The target is Terrelysin, from Sclerotiniaceae.

Target sequence: MSGKDSSVVIHIKNTMMGGLLEIKNAELKEGKFHEDGNKDVEISAADISKKIATPHTAIDICASASSAGKGLEGSIELYDSGTKICKFTWKDPASGDNDFRVSDFQLGGPYLAIPQGWNRSGSLGRVTVDVMKRE

Starting nanobody sequence: QVQLVESGGGLVQAGGSLRLSCTASGYDASKLNFAWYRQAPGKERELVAAIYQDGSPMYADSVKGRFTISRDNTKNTVSLQMDSLKPEDTAVYYCNAFTQDVVRGIITTFWGQGTQVTVSS

Every structure and outcome below comes from a computed prediction of the interface, not from measurement.

## Design 1

Q: Does Q100->S + G105->F + I106->D improve predicted binding?

A: No, it is about the same, so the starting nanobody remains the parent, the best design so far. In CDR3, D106 gains a salt bridge to target R101, while S100 loses a hydrogen bond to the target's F105 backbone. These changes may offset each other.

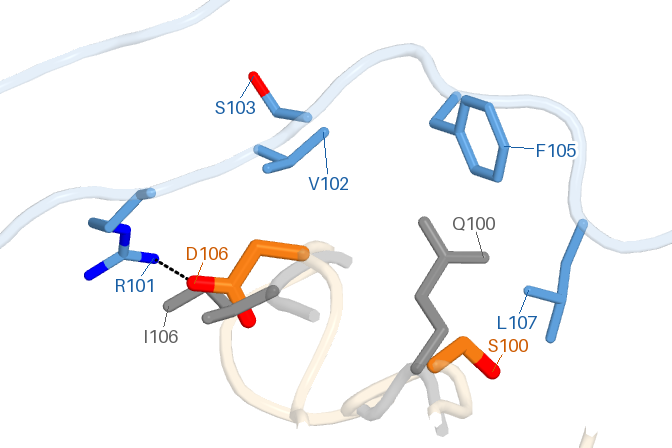
I106->D and Q100->S near target R101, F105 and L107, with old side chains gray, new ones orange and target residues blue. Only one of the repeated predictions is pictured each time, with dashes for its possible hydrogen bonds; the text follows the consensus of the predictions, so the two can differ.

## Design 2

Q: What is the predicted effect of Q53->K + Y59->V + F98->V?

A: Decline, and a large one. The two CDR2 positions only graze the target before and after. In CDR3, F98 rests against target L107, L112 and I114, but valine misses L112. Poorer coverage of this hydrophobic patch is a plausible cause.

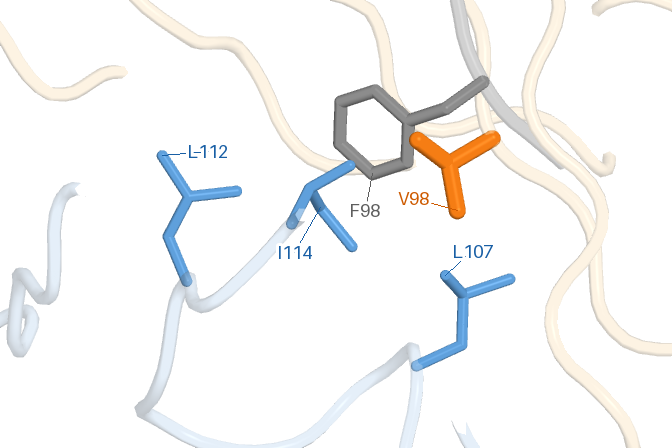
F98->V beside target L107, L112 and I114.

## Design 3

Q: Would N33->V + I107->L bind better or worse than the parent?

A: Worse, by prediction. V33 in CDR1 gains packing against target L107, and the CDR3 leucine adds target F105. However, binder S56 and D61 lose hydrogen bonds to target R134 and H56, which may outweigh those gains.

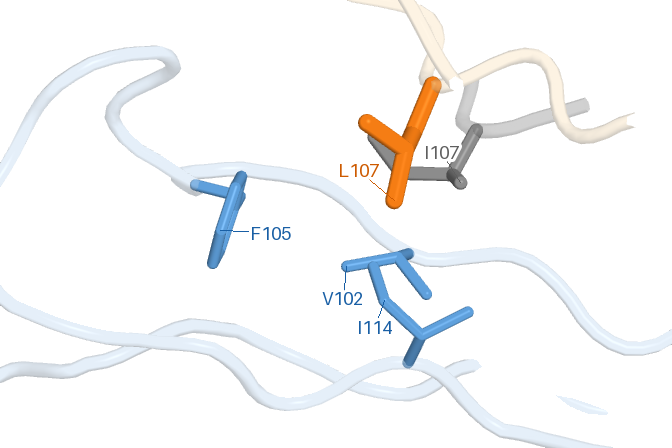
I107->L beside target V102, F105 and I114.

## Design 4

Q: Does predicted binding rise after Y52->R?

A: Yes, it rises, and this becomes the parent. The CDR2 arginine gives up tyrosine's packing on target G108, L112 and R134, but keeps the hydrogen bond to the target's Y111 backbone and adds one to G109. Arginine suits exposed backbone carbonyls, perhaps enough to offset the like charge of nearby target R134.

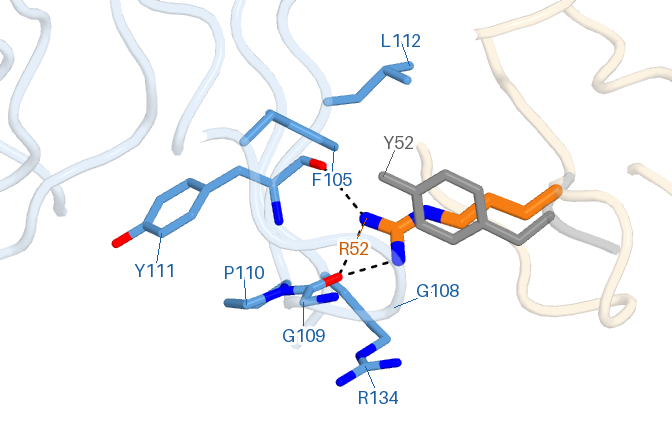
Y52->R beside target G109, Y111 and R134.

## Design 5

Q: Would I regret ordering R52->L + M58->F?

A: No, predicted binding improves, and both carry forward. In CDR2, F58 keeps methionine's contacts with target Y111, L112, M132, K133 and R134, and adds P110. L52 drops arginine's hydrogen bonds but removes the positive charge near target R134. Broader packing, less repulsion or both could be responsible.

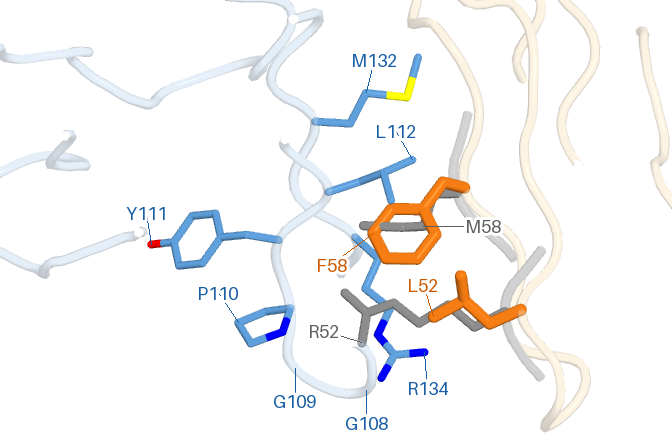
M58->F and R52->L among target P110, Y111, L112, M132 and R134.

## Design 6

Q: Is S56->I expected to strengthen, weaken or preserve binding?

A: Preserve it, by this estimate, so the parent stays. Serine's hydrogen bond to target R134 gives way to packing and a backbone hydrogen bond with the same residue, apparently an even trade for CDR2.

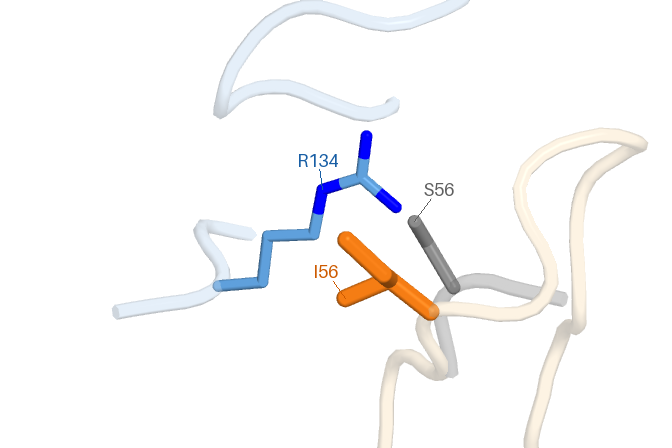
S56->I beside target R134.

## Design 7

Q: Does Q100->L + G105->Q + I107->L improve binding?

A: No, it is a predicted regression. In CDR3, L100 cannot make glutamine's hydrogen bonds to the target backbone at F105 and L107, and Q105 loses glycine's backbone pairing with target V102. Binder L107 also leaves V102, reaching target P115 and W118. The new packing seems not to repay these losses.

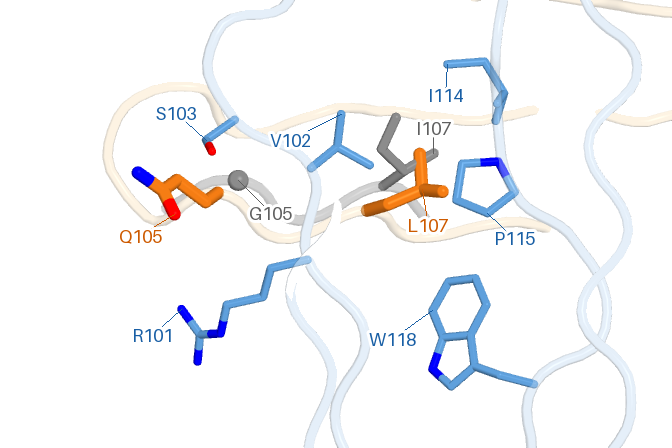
I107->L and G105->Q near target R101, V102, S103, I114 and W118.

## Design 8

Q: Which word describes predicted binding after Y59->I + I107->V + T109->V?

A: Decline. Binder position 59 stays peripheral. In CDR3, the shorter V107 no longer reaches target I114, and V109 lacks the hydroxyl that bonded to target Q116. Either loss could matter.

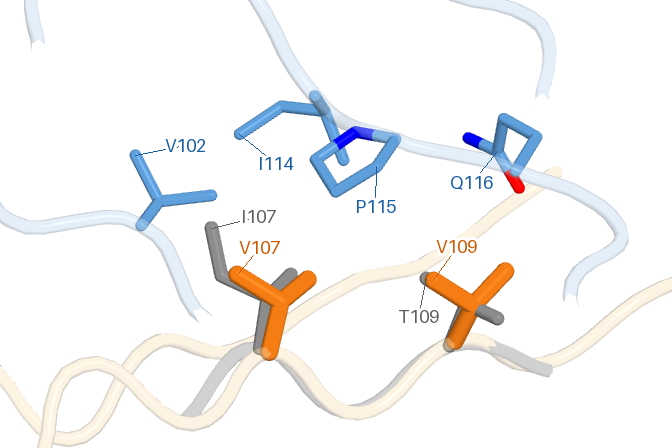
I107->V and T109->V near target V102, I114 and Q116.

## Design 9

Q: Would L52->F + G105->Q bind better or worse than the parent?

A: Far worse, as modelled. F52 settles against target L112 and R134, but the binder shifts, and its F58 loses target P110 and Y111. Q105 retains the backbone pairing with target V102. The rings at 52 and 58 may compete for space, though neither substitution is tested alone.

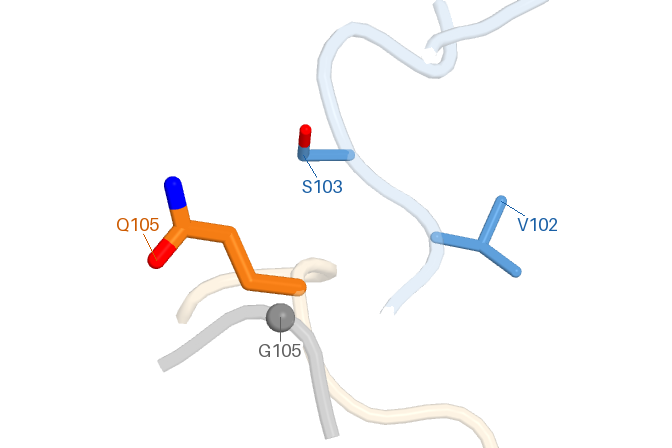
G105->Q beside target V102 and S103.

## Design 10

Q: Does predicted binding rise after A50->R + F98->M + G105->A?

A: No, it falls sharply. The binder cannot be placed reliably, so there are no new contacts to interpret. A bulky charge at CDR2 position 50, near target L112, and removal of the F98 ring could each suit the hydrophobic patch poorly.

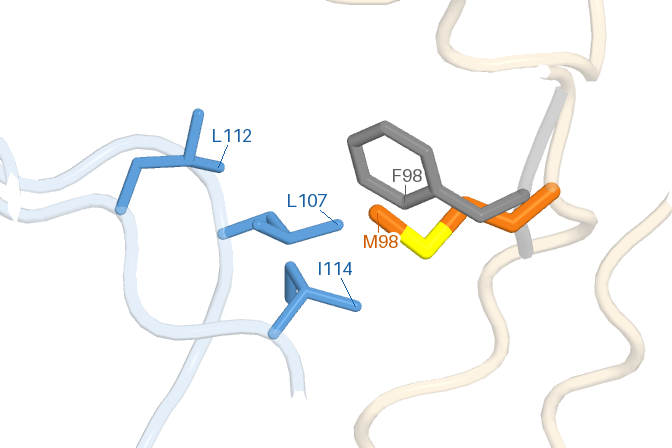
F98->M, laid onto the parent's pose, with target L107, L112 and I114.

## Design 11

Q: Is N33->S + N96->E an order I would regret?

A: Probably; predicted binding gets much worse. S33 loses a faint contact with target L107. E96 in CDR3 still hydrogen-bonds to target Q116, although binder T109 no longer does. These modest changes do not explain so large a drop.

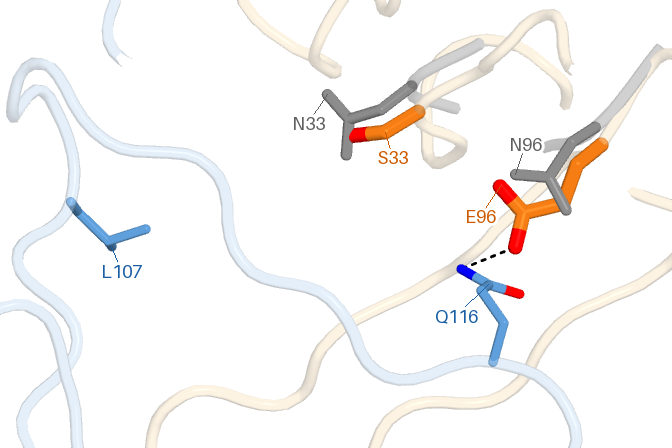
N96->E and N33->S with target Q116 and L107.

## Design 12

Q: What is your best estimate for binding after I106->E + I107->V?

A: It weakens, by prediction. Binder I106 lies against target R101, whereas glutamate only brushes it and forms no salt bridge. V107 trades target I114 for P115. Looser CDR3 packing is a likely reason.

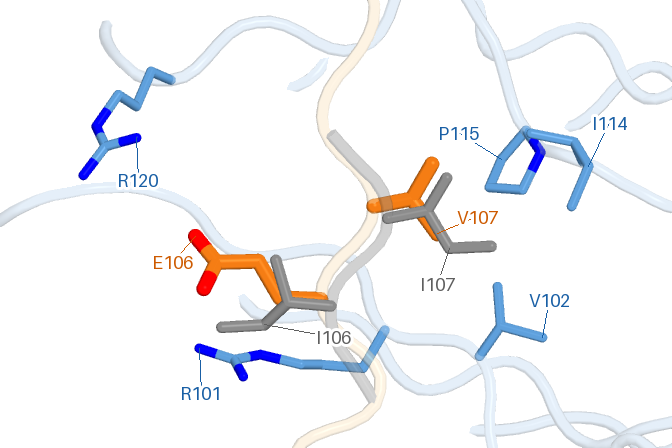
I107->V and I106->E near target R101, V102, I114 and P115.

## Design 13

Q: Is N96->Y an improvement in predicted binding?

A: No, a regression. Tyrosine replaces asparagine's hydrogen bond to target Q116 with packing on I114 and Q116 and a bond to the P115 backbone. Meanwhile, binder Y37 loses its bond to target Q116, and binder I107 loses target I114, suggesting that the ring displaces useful neighbors.

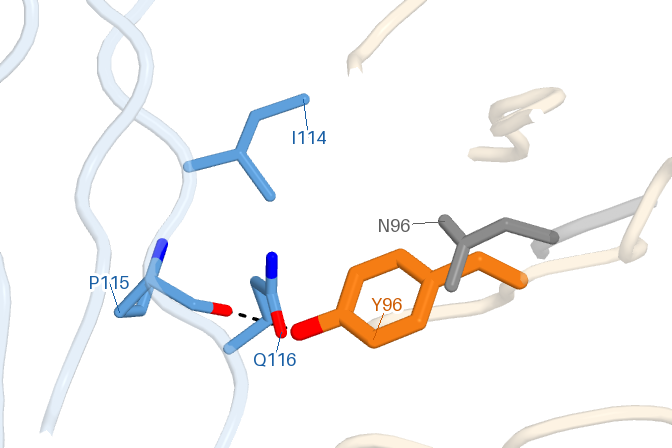
N96->Y beside target I114, P115 and Q116.

## Design 14

Q: What is predicted for L52->S + F98->N + T109->Q?

A: Decline, a steep one. No dependable model of the complex emerges, so the cause is uncertain. Polar asparagine is probably a poor replacement for the F98 ring against target L107, L112 and I114.

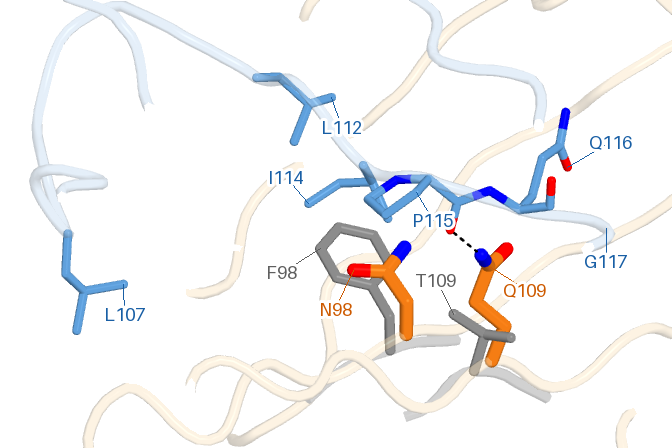
T109->Q and F98->N with target L107, L112, I114 and Q116.

## Design 15

Q: Would F98->I + I106->D bind better or worse than the parent?

A: Worse, as computed. D106 forms a salt bridge with target R101, but I98 loses target L107 and L112, keeping only I114, and the binder repositions. Hydrophobicity alone seems insufficient at 98 without the ring's reach.

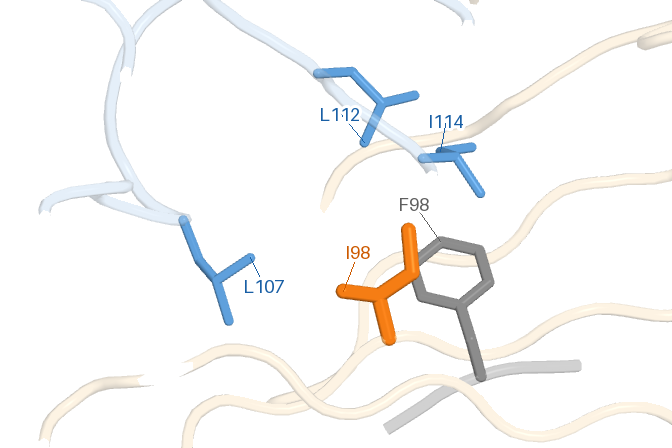
F98->I beside target L107, L112 and I114.

## Design 16

Q: Does predicted binding rise after S56->I + P57->T + Q100->Y?

A: Yes, and all three enter the parent. Where glutamine bonded to the target backbone at F105 and L107, Y100 lies across target V102, F105 and L107 and bonds to the V102 backbone. I56 contacts target G108 and R134, while position 57 stays marginal. Since S56->I alone is neutral, tyrosine is a plausible contributor, but its share is not isolated here.

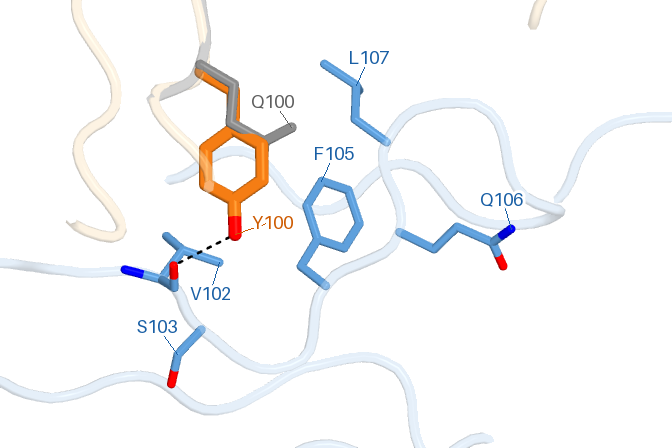
Q100->Y beside target V102, F105 and L107.

## Design 17

Q: Would I regret ordering Y100->D?

A: Probably; predicted binding is far worse. Aspartate keeps no stable target contact, and the loss spreads: binder L52 and F98 leave target L107, and binder I56 leaves target G108. This single substitution suggests that Y100 helps seat its neighbors on a surface ill suited to a short, charged side chain.

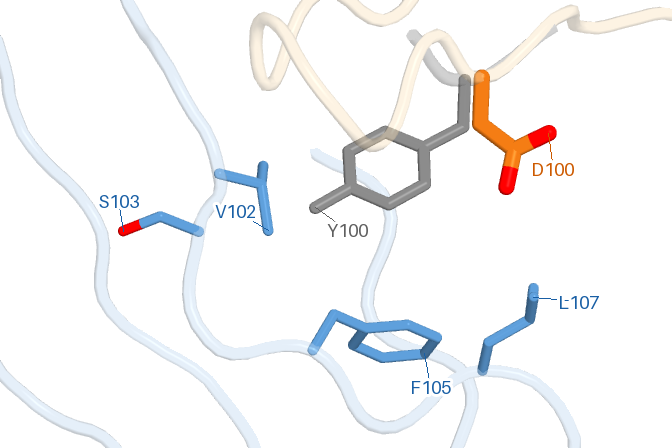
Y100->D beside target V102, F105 and L107.

## What the target wants

The best is design 16, predicted to bind far better than the start. It carries Y52->L + S56->I + P57->T + M58->F + Q100->Y.

Final sequence: QVQLVESGGGLVQAGGSLRLSCTASGYDASKLNFAWYRQAPGKERELVAAILQDGITFYADSVKGRFTISRDNTKNTVSLQMDSLKPEDTAVYYCNAFTYDVVRGIITTFWGQGTQVTVSS

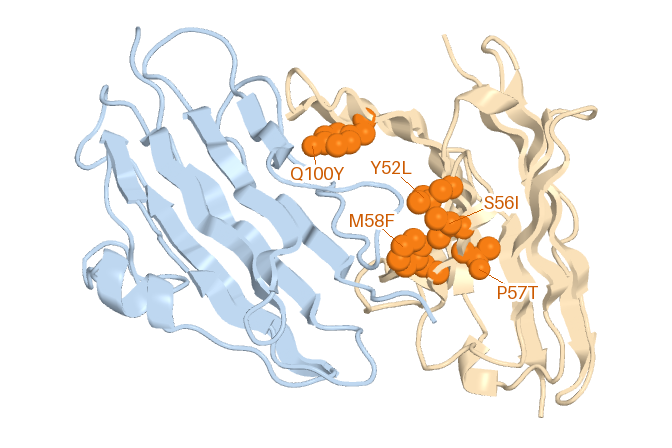
The final complex, with the target pale blue, the binder pale orange and side chains that differ from the start as orange spheres.

The predictions favor three aromatic binder residues: F58 across target P110 to L112 and M132 to R134, F98 on target L107 and I114, and Y100 on target V102, F105 and L107. Around them, they favor leucine at 52 alongside F58, a small neutral asparagine at 96, and isoleucine at 107 against target I114. Position 56 accepts serine or isoleucine. The framework also contributes contacts, though untested: E44 pairs with target R126, L47 meets target D130 and M132, D61 bonds to target H56, and Y37 and W111 meet target Q116.

The predictions disfavor aspartate at 100 and tyrosine at 96. Every design replacing F98 or I107 also fares worse, though always with other substitutions present. New packing or a new salt bridge is no assurance of better predicted binding when existing contacts are lost along the way.